# Side-chain chemistry at a nanobody interface with DnaJ

A protein surface that mixes carboxylates, amides and aliphatic side chains poses a problem of desolvation: a binder must cover the nonpolar groups while replacing the hydrogen bonds that polar groups make with water. The target here was such a surface, a largely helical site on the molecular chaperone DnaJ from Verrucomicrobiota.

Target sequence: MRSEIFRERVAKDPHNTLFRYSLGQALFDEKAYADAQEHLELCVNSRDDWMMPRILLGKVLLETGDTAAAKPILEDALQLAVVQHHDDPAAELRSILEDLN

Starting nanobody: QVQLQESGGGLVQAGGSLRLSCTTSGRTSSIKAMSWFRQAPGEEREFVGAILLKYDYTYYADSVKGRFTISRDNAKNTFYLQMNSLKTEDTAVYYCAAAERRLRVRREEIYQYWGQGTQVTVSS

Computed backbone of the complex, before any changes:
Amino acid sequence: MRSEIFRERVAKDPHNTLFRYSLGQALFDEKAYADAQEHLELCVNSRDDWMMPRILLGKVLLETGDTAAAKPILEDALQLAVVQHHDDPAAELRSILEDLN
Amino acid sequence: QVQLQESGGGLVQAGGSLRLSCTTSGRTSSIKAMSWFRQAPGEEREFVGAILLKYDYTYYADSVKGRFTISRDNAKNTFYLQMNSLKTEDTAVYYCAAAERRLRVRREEIYQYWGQGTQVTVSS
């Protein structure tokens, strides 16, 4: 599995946030949501201006039924998408957030 | 319901080292993150570093990476900030803080419990 490759890379370089993001993304794609959540949380906490792990973490939290935790993370992601001029992610995030109301 | 007490502040020459301690007591089982913040006179309080207790994973502000290290001793309920290669710009009151949340750990508003602060003064 793709996640096994990135898990080995993270083990050798635990503070490499790009490898950790790749692990979180691979686990998300494999539907291993609880495992993905750990690595995506570590990415989100590593810097305040990183949109992509916030989007994926929010989606993980929705998949695991924790809408109350997902909503503020997705709102942070939307704010980043707007200020960083990522129009397609912003449109997707607006749609997701509207459906949670 | 959670009490935090910092110690270990003082006067140190630039290039020197200092270790701050934060002892926790009370109902600590709900705590998910612990952090250090600092405030220089006339400045806003700024993030220094944090640890996520579940993952035993640390974060640092860019200004202190490679010089400061967070660790803990669970047997003593004590959380440490080891400060090496100190600069005059590190002069501040240092605060220990604790949160029942593990996201947004760089943001001071997530922390519910704060110590009184300990002064660190770095002389040139």

All structures were predicted, and outcomes were computed from their interfaces rather than measured. Each candidate was compared with the parent sequence, meaning the best design up to that point. Residues were numbered sequentially along each chain, without an antibody numbering scheme, and all mutations were in the nanobody.

## 1. Y55Q and L103R

In CDR2, Y55 lay against target E38 and L42 and hydrogen-bonded to E41, while L103 in CDR3 contacted target E41, L57 and I73. Mutating them to glutamine and arginine was predicted to destabilize the complex. Q55 made no lasting contact, and R103 formed a salt bridge with E41 but left L57 and I73. The new charge pair probably did not repay the lost packing.

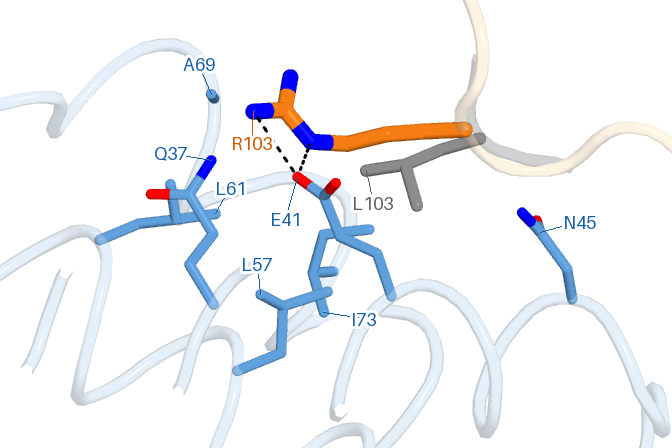
L103R is shown with the old side chain gray, the new one orange and target residues, including E41, L57 and I73, blue. Only one of the repeated predictions is pictured each time, with dashes for its possible hydrogen bonds; the text goes by what most predictions agree on, which may be fewer bonds.

## 2. V105I and R107K

Nanobody V105 met target N45 through packing and a backbone hydrogen bond, whereas R107 only grazed target D48. These conservative mutations gave a complex predicted to be less stable. I105 kept the packing without the hydrogen bond, and K107 brushed target D76. Nanobody Y55, Y57 and Y59 also lost hydrogen bonds, suggesting a disturbance that reached CDR2.

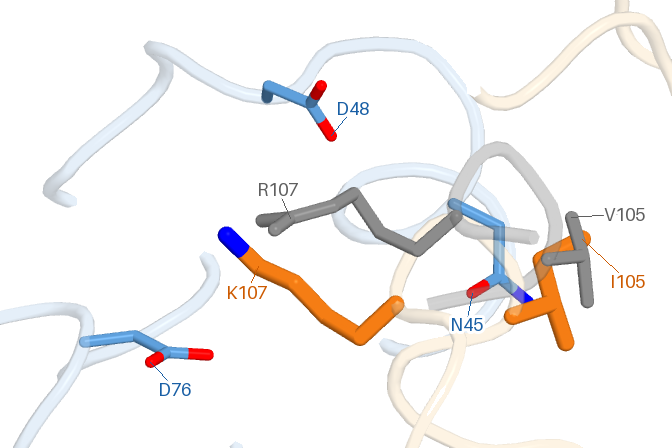
V105I and R107K are shown with target N45, D48 and D76.

## 3. Y55F and Y57I

Y55F removed the hydroxyl from a residue hydrogen-bonded to target E41. Y57I replaced a tyrosine that bonded to target H15 and rested against H15 and L42. The pair was predicted to destabilize the complex severely. No reliable binding geometry emerged, so contacts could not explain the loss.

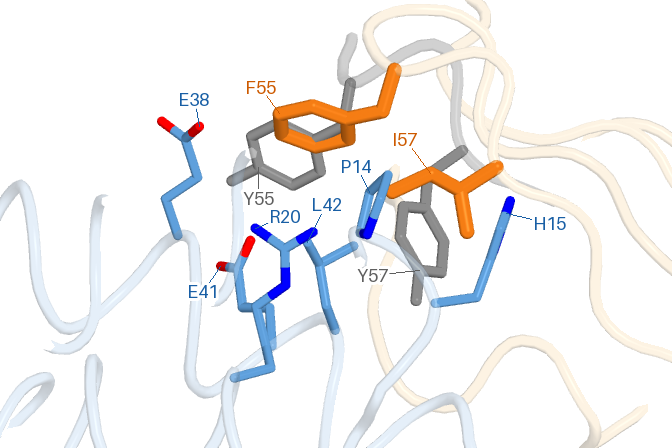
Y55F and Y57I appear beside target H15, E38, E41 and L42.

## 4. Y59W and R106T

Nanobody Y59 covered target L42, N45 and S46 and hydrogen-bonded to the L42 backbone. R106 bonded to the backbone of N45 and S46 and touched target D48. Enlarging the first and shortening the second was predicted to be strongly destabilizing. The nanobody could not be placed with confidence, and the mutations' effects remained inseparable.

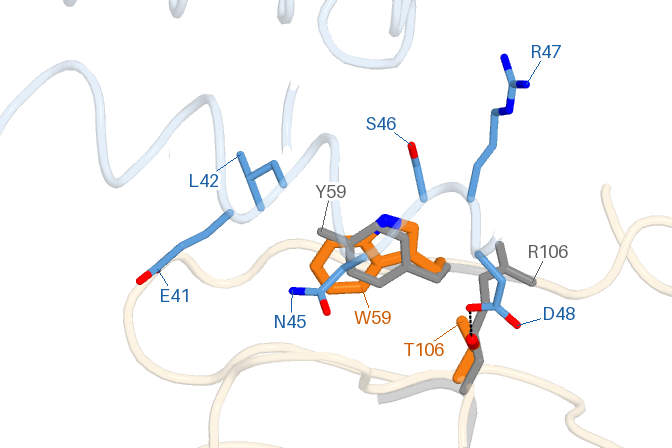
Y59W and R106T are drawn with target L42, N45, S46 and D48.

## 5. S30D and D56G

Neither S30 in CDR1 nor D56 in CDR2 touched the target consistently. Their mutation was predicted to destabilize the complex greatly and left its arrangement uncertain. Direct contacts offered no explanation, although glycine might have loosened CDR2.

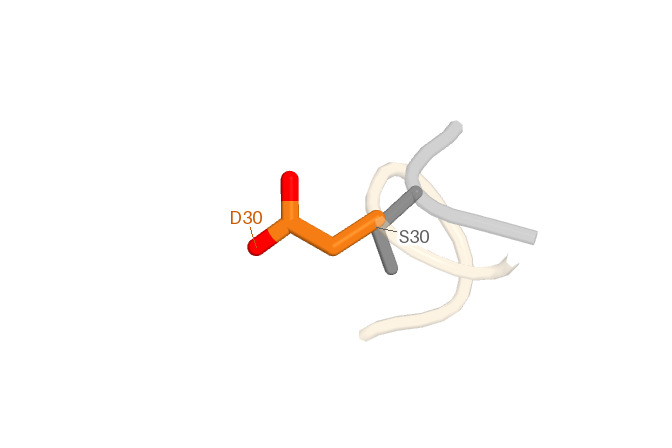
S30D is shown with no target residue near enough to draw.

## 6. L103H and V105H

Histidines replaced L103, which lay against target E41, L57 and I73, and V105, which engaged target N45. A large destabilization was predicted. The nanobody shifted, neither histidine held a contact, and the CDR2 tyrosines Y55, Y57 and Y59 lost hydrogen bonds. Polar rings probably fitted poorly at one or both aliphatic positions.

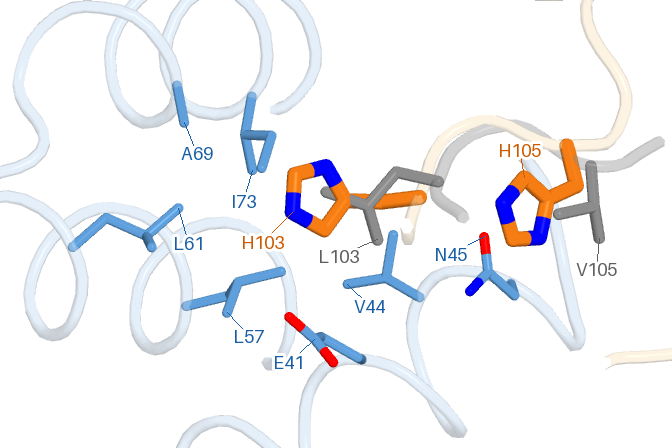
L103H and V105H appear with target E41, N45, L57 and I73.

## 7. Y57L and L103Q

This candidate changed the tyrosine beside target H15 and L42 and the leucine beside target E41, L57 and I73. The mutations were predicted to destabilize the complex sharply, and no dependable model of it resulted. An amide may have suited the nonpolar L57 and I73 poorly, but Y57L could also have contributed.

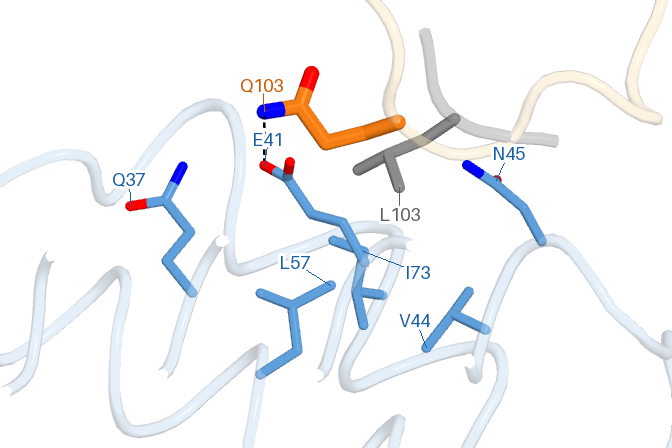
L103Q is shown among target E41, V44, L57 and I73.

## 8. L103N and R104L

The same leucine was mutated along with R104, which formed a salt bridge with target D76, lay against P72 and hydrogen-bonded to P72 and N45. The predicted complex was far less stable, with no trustworthy orientation. Loss of nonpolar packing at position 103 and of a polar partner for D76 were both plausible causes.

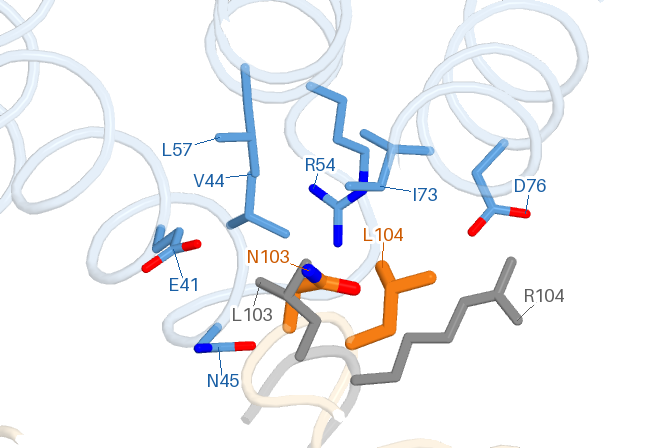
L103N and R104L are drawn with target E41, N45, L57, I73 and D76.

## 9. R104Y and R106N

Two CDR3 arginines were replaced: R104, paired with target D76, and R106, which reached target N45, S46 and D48. The change was predicted to stabilize the complex, and this candidate became the parent sequence. Y104 hydrogen-bonded to D76, kept the backbone bond to N45 and, together with nanobody L103, gained contact with target V44. N106 bonded to D48. Tyrosine may have helped by combining packing with a polar contact, although neither mutation was tested alone.

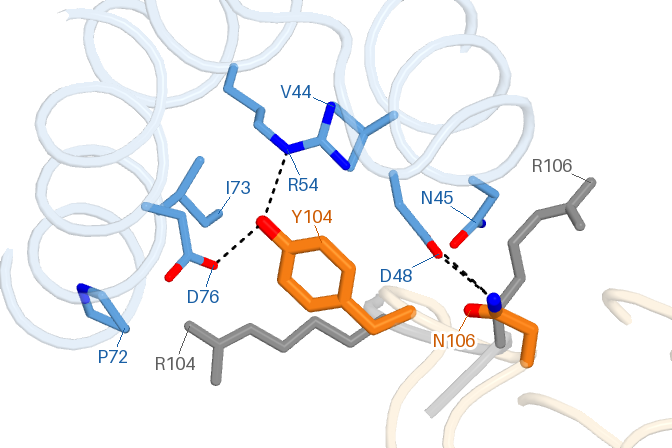
R104Y and R106N appear with target V44, N45, D48 and D76.

## 10. L52V and R102Q

Nanobody L52 lightly touched target L42 and N45, while R102 made a salt bridge with target E41 and a backbone hydrogen bond to N45. The mutations were predicted to be stabilizing, and both were carried forward.

V52 settled against L42. Q102 retained the N45 bond and hydrogen-bonded to E41 and the backbone of target E38. Nearby, nanobody K54 gained a salt bridge with E38, and Y55 gained a bond to E38 and contact with target H39. A closer fit around E38 and L42 apparently outweighed the hydrogen bonds lost by nanobody Y57 and N106.

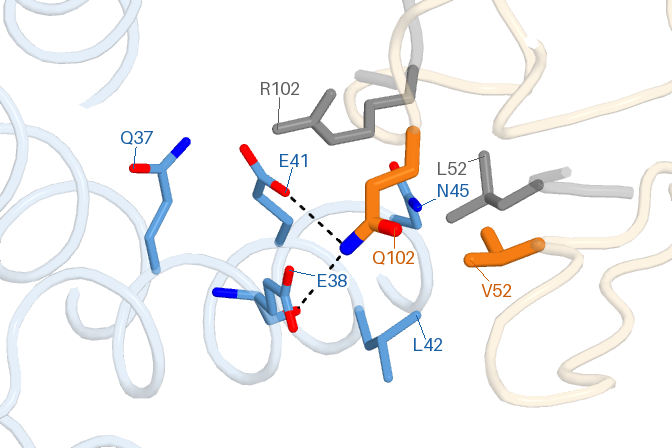
L52V and R102Q are shown with target E38, E41, L42 and N45.

## 11. Y55F and Y57V

In the parent sequence, Y55 bonded to target E38 and covered E38, H39 and L42, while Y57 contacted target H15, R20 and L42. Their replacement was predicted to stabilize the complex and was retained. F55 preserved the ring contacts, whereas V57 only skimmed the target. The contacts did not explain the gain. The contrast with candidate 3, which also carried Y55F, could have reflected the intervening mutations or the different residue at position 57.

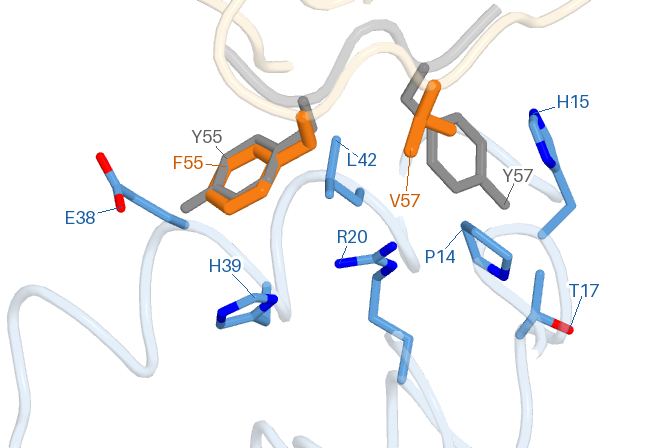
Y55F and Y57V are drawn with target H15, R20, E38, H39 and L42.

## 12. S30G and K32Y

These mutations altered CDR1 residues that had no persistent target contact. Predicted stability was essentially unchanged, and the parent sequence was kept. G30 and Y32 likewise stayed off the target, which probably explained the neutral result.

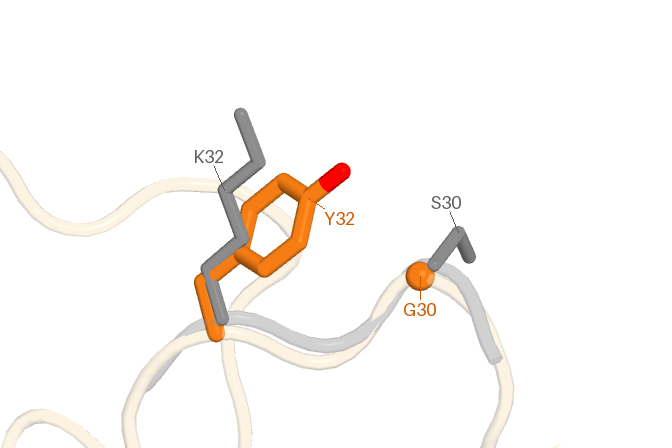
S30G and K32Y appear with no target residue within drawing range.

## 13. F55N and D56I

Nanobody F55 rested on target E38, H39 and L42, and D56 grazed target H15. Mutating both was predicted to destabilize the complex. N55 bonded to E38 and still touched L42 but lost packing against E38 and H39, while I56 remained marginal. Nanobody Q102 also lost contacts. A small amide seemed a poor substitute for the broad ring.

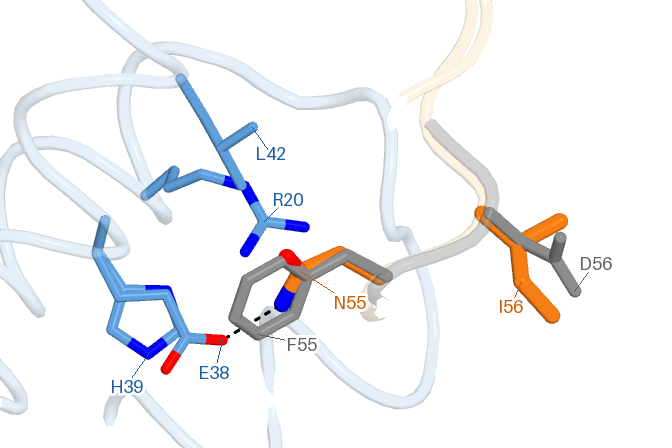
F55N and D56I are shown with target R20, E38, H39 and L42.

## 14. T58N and L103Q

Nanobody T58 hydrogen-bonded to target H15 through both backbone and side chain, and L103 contacted target E41, V44 and L57. This candidate was predicted to form a less stable complex. N58 kept only the backbone bond, and Q103 touched only E41. Withdrawal from V44 and L57 was a likely cause, though T58N may have added to it.

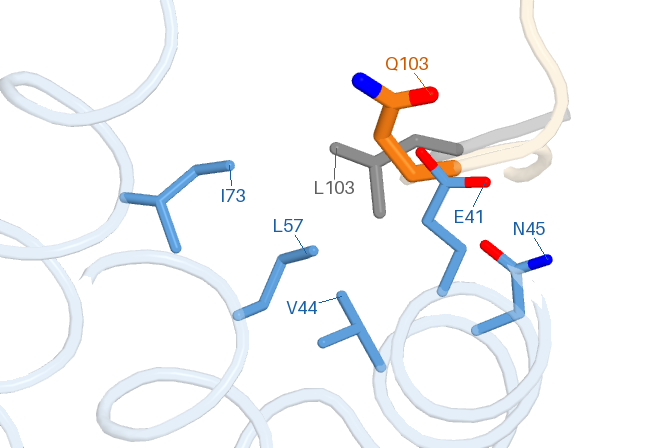
L103Q appears beside target E41, V44 and L57.

## 15. V57W and Y59Q

Tryptophan replaced the loosely engaged V57, and glutamine replaced Y59, which covered target L42, N45 and S46. The pair was predicted to leave stability about the same and was not retained. W57 lay against target H15, L42, N45 and S46, Q59 bonded to the N45 backbone, and nanobody V105 lost its hold on N45. The new ring may have compensated by covering the surface that Y59 vacated.

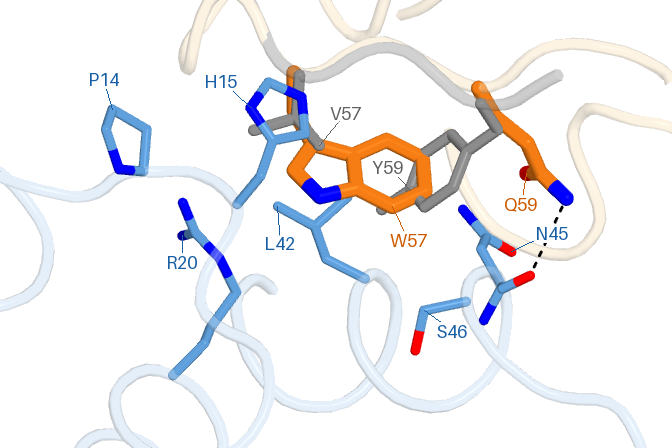
V57W and Y59Q are drawn with target H15, L42, N45 and S46.

## 16. K54Y and L103M

Nanobody K54 formed a salt bridge with target E38, and L103 sat against target E41, V44 and L57. Their mutation was predicted to destabilize the complex. M103 kept the leucine's contacts and added target I73, but Y54 made no stable contact and nanobody Q102 lost its bond to the E38 backbone. The losses at E38 seemed the likelier cause, although methionine was not tested separately.

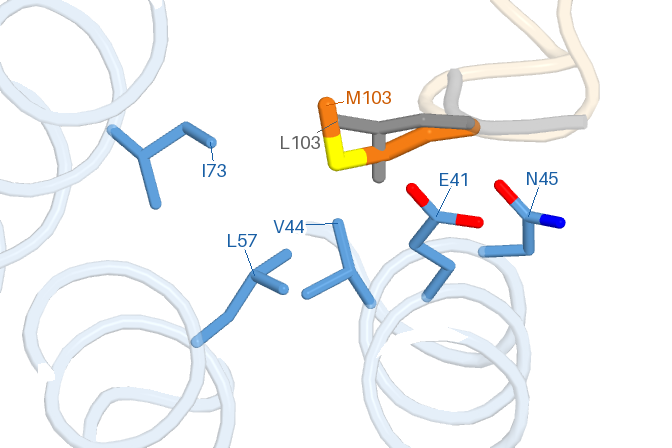
L103M is shown with target E41, V44, L57 and I73.

## Final design and site preferences

Candidate 11 was the best design overall. It carried L52V, Y55F, Y57V, R102Q, R104Y and R106N, and its confidently modelled complex was predicted to be far more stable than the starting one.

Final nanobody: QVQLQESGGGLVQAGGSLRLSCTTSGRTSSIKAMSWFRQAPGEEREFVGAIVLKFDVTYYADSVKGRFTISRDNAKNTFYLQMNSLKTEDTAVYYCAAAERQLYVNREEIYQYWGQGTQVTVSS

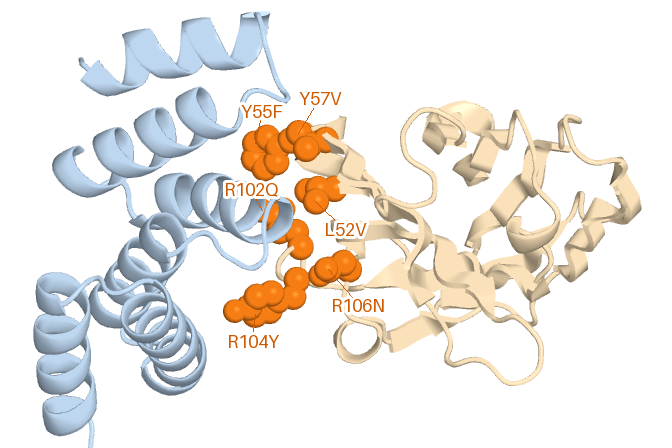
The final complex is shown with the target pale blue, the nanobody pale orange and side chains differing from the start as orange spheres.

Because mutations came in pairs, preferences at single positions remained inferences. In CDR2, the predictions favored compact V52 against target L42, cationic K54 beside target E38 and an aromatic ring at position 55 over target E38, H39 and L42. Nanobody T58 supplied hydrogen bonds to target H15, and Y59 covered target L42, N45 and S46, a role that W57 appeared able to take over.

In CDR3, they favored a neutral amide at position 102 for target E38 and E41, leucine at 103 for target V44 and L57, tyrosine at 104 for V44 and target D76, and valine at 105. The backbone at positions 102, 104 and 105 held target N45. Although the site was acidic, arginines at 102, 104 and 106 were dispensable. The predictions disfavored candidates that placed polar or charged side chains at 103, exchanged the ring at 55 for an amide, enlarged residue 105 or gave up the salt bridge to target E38.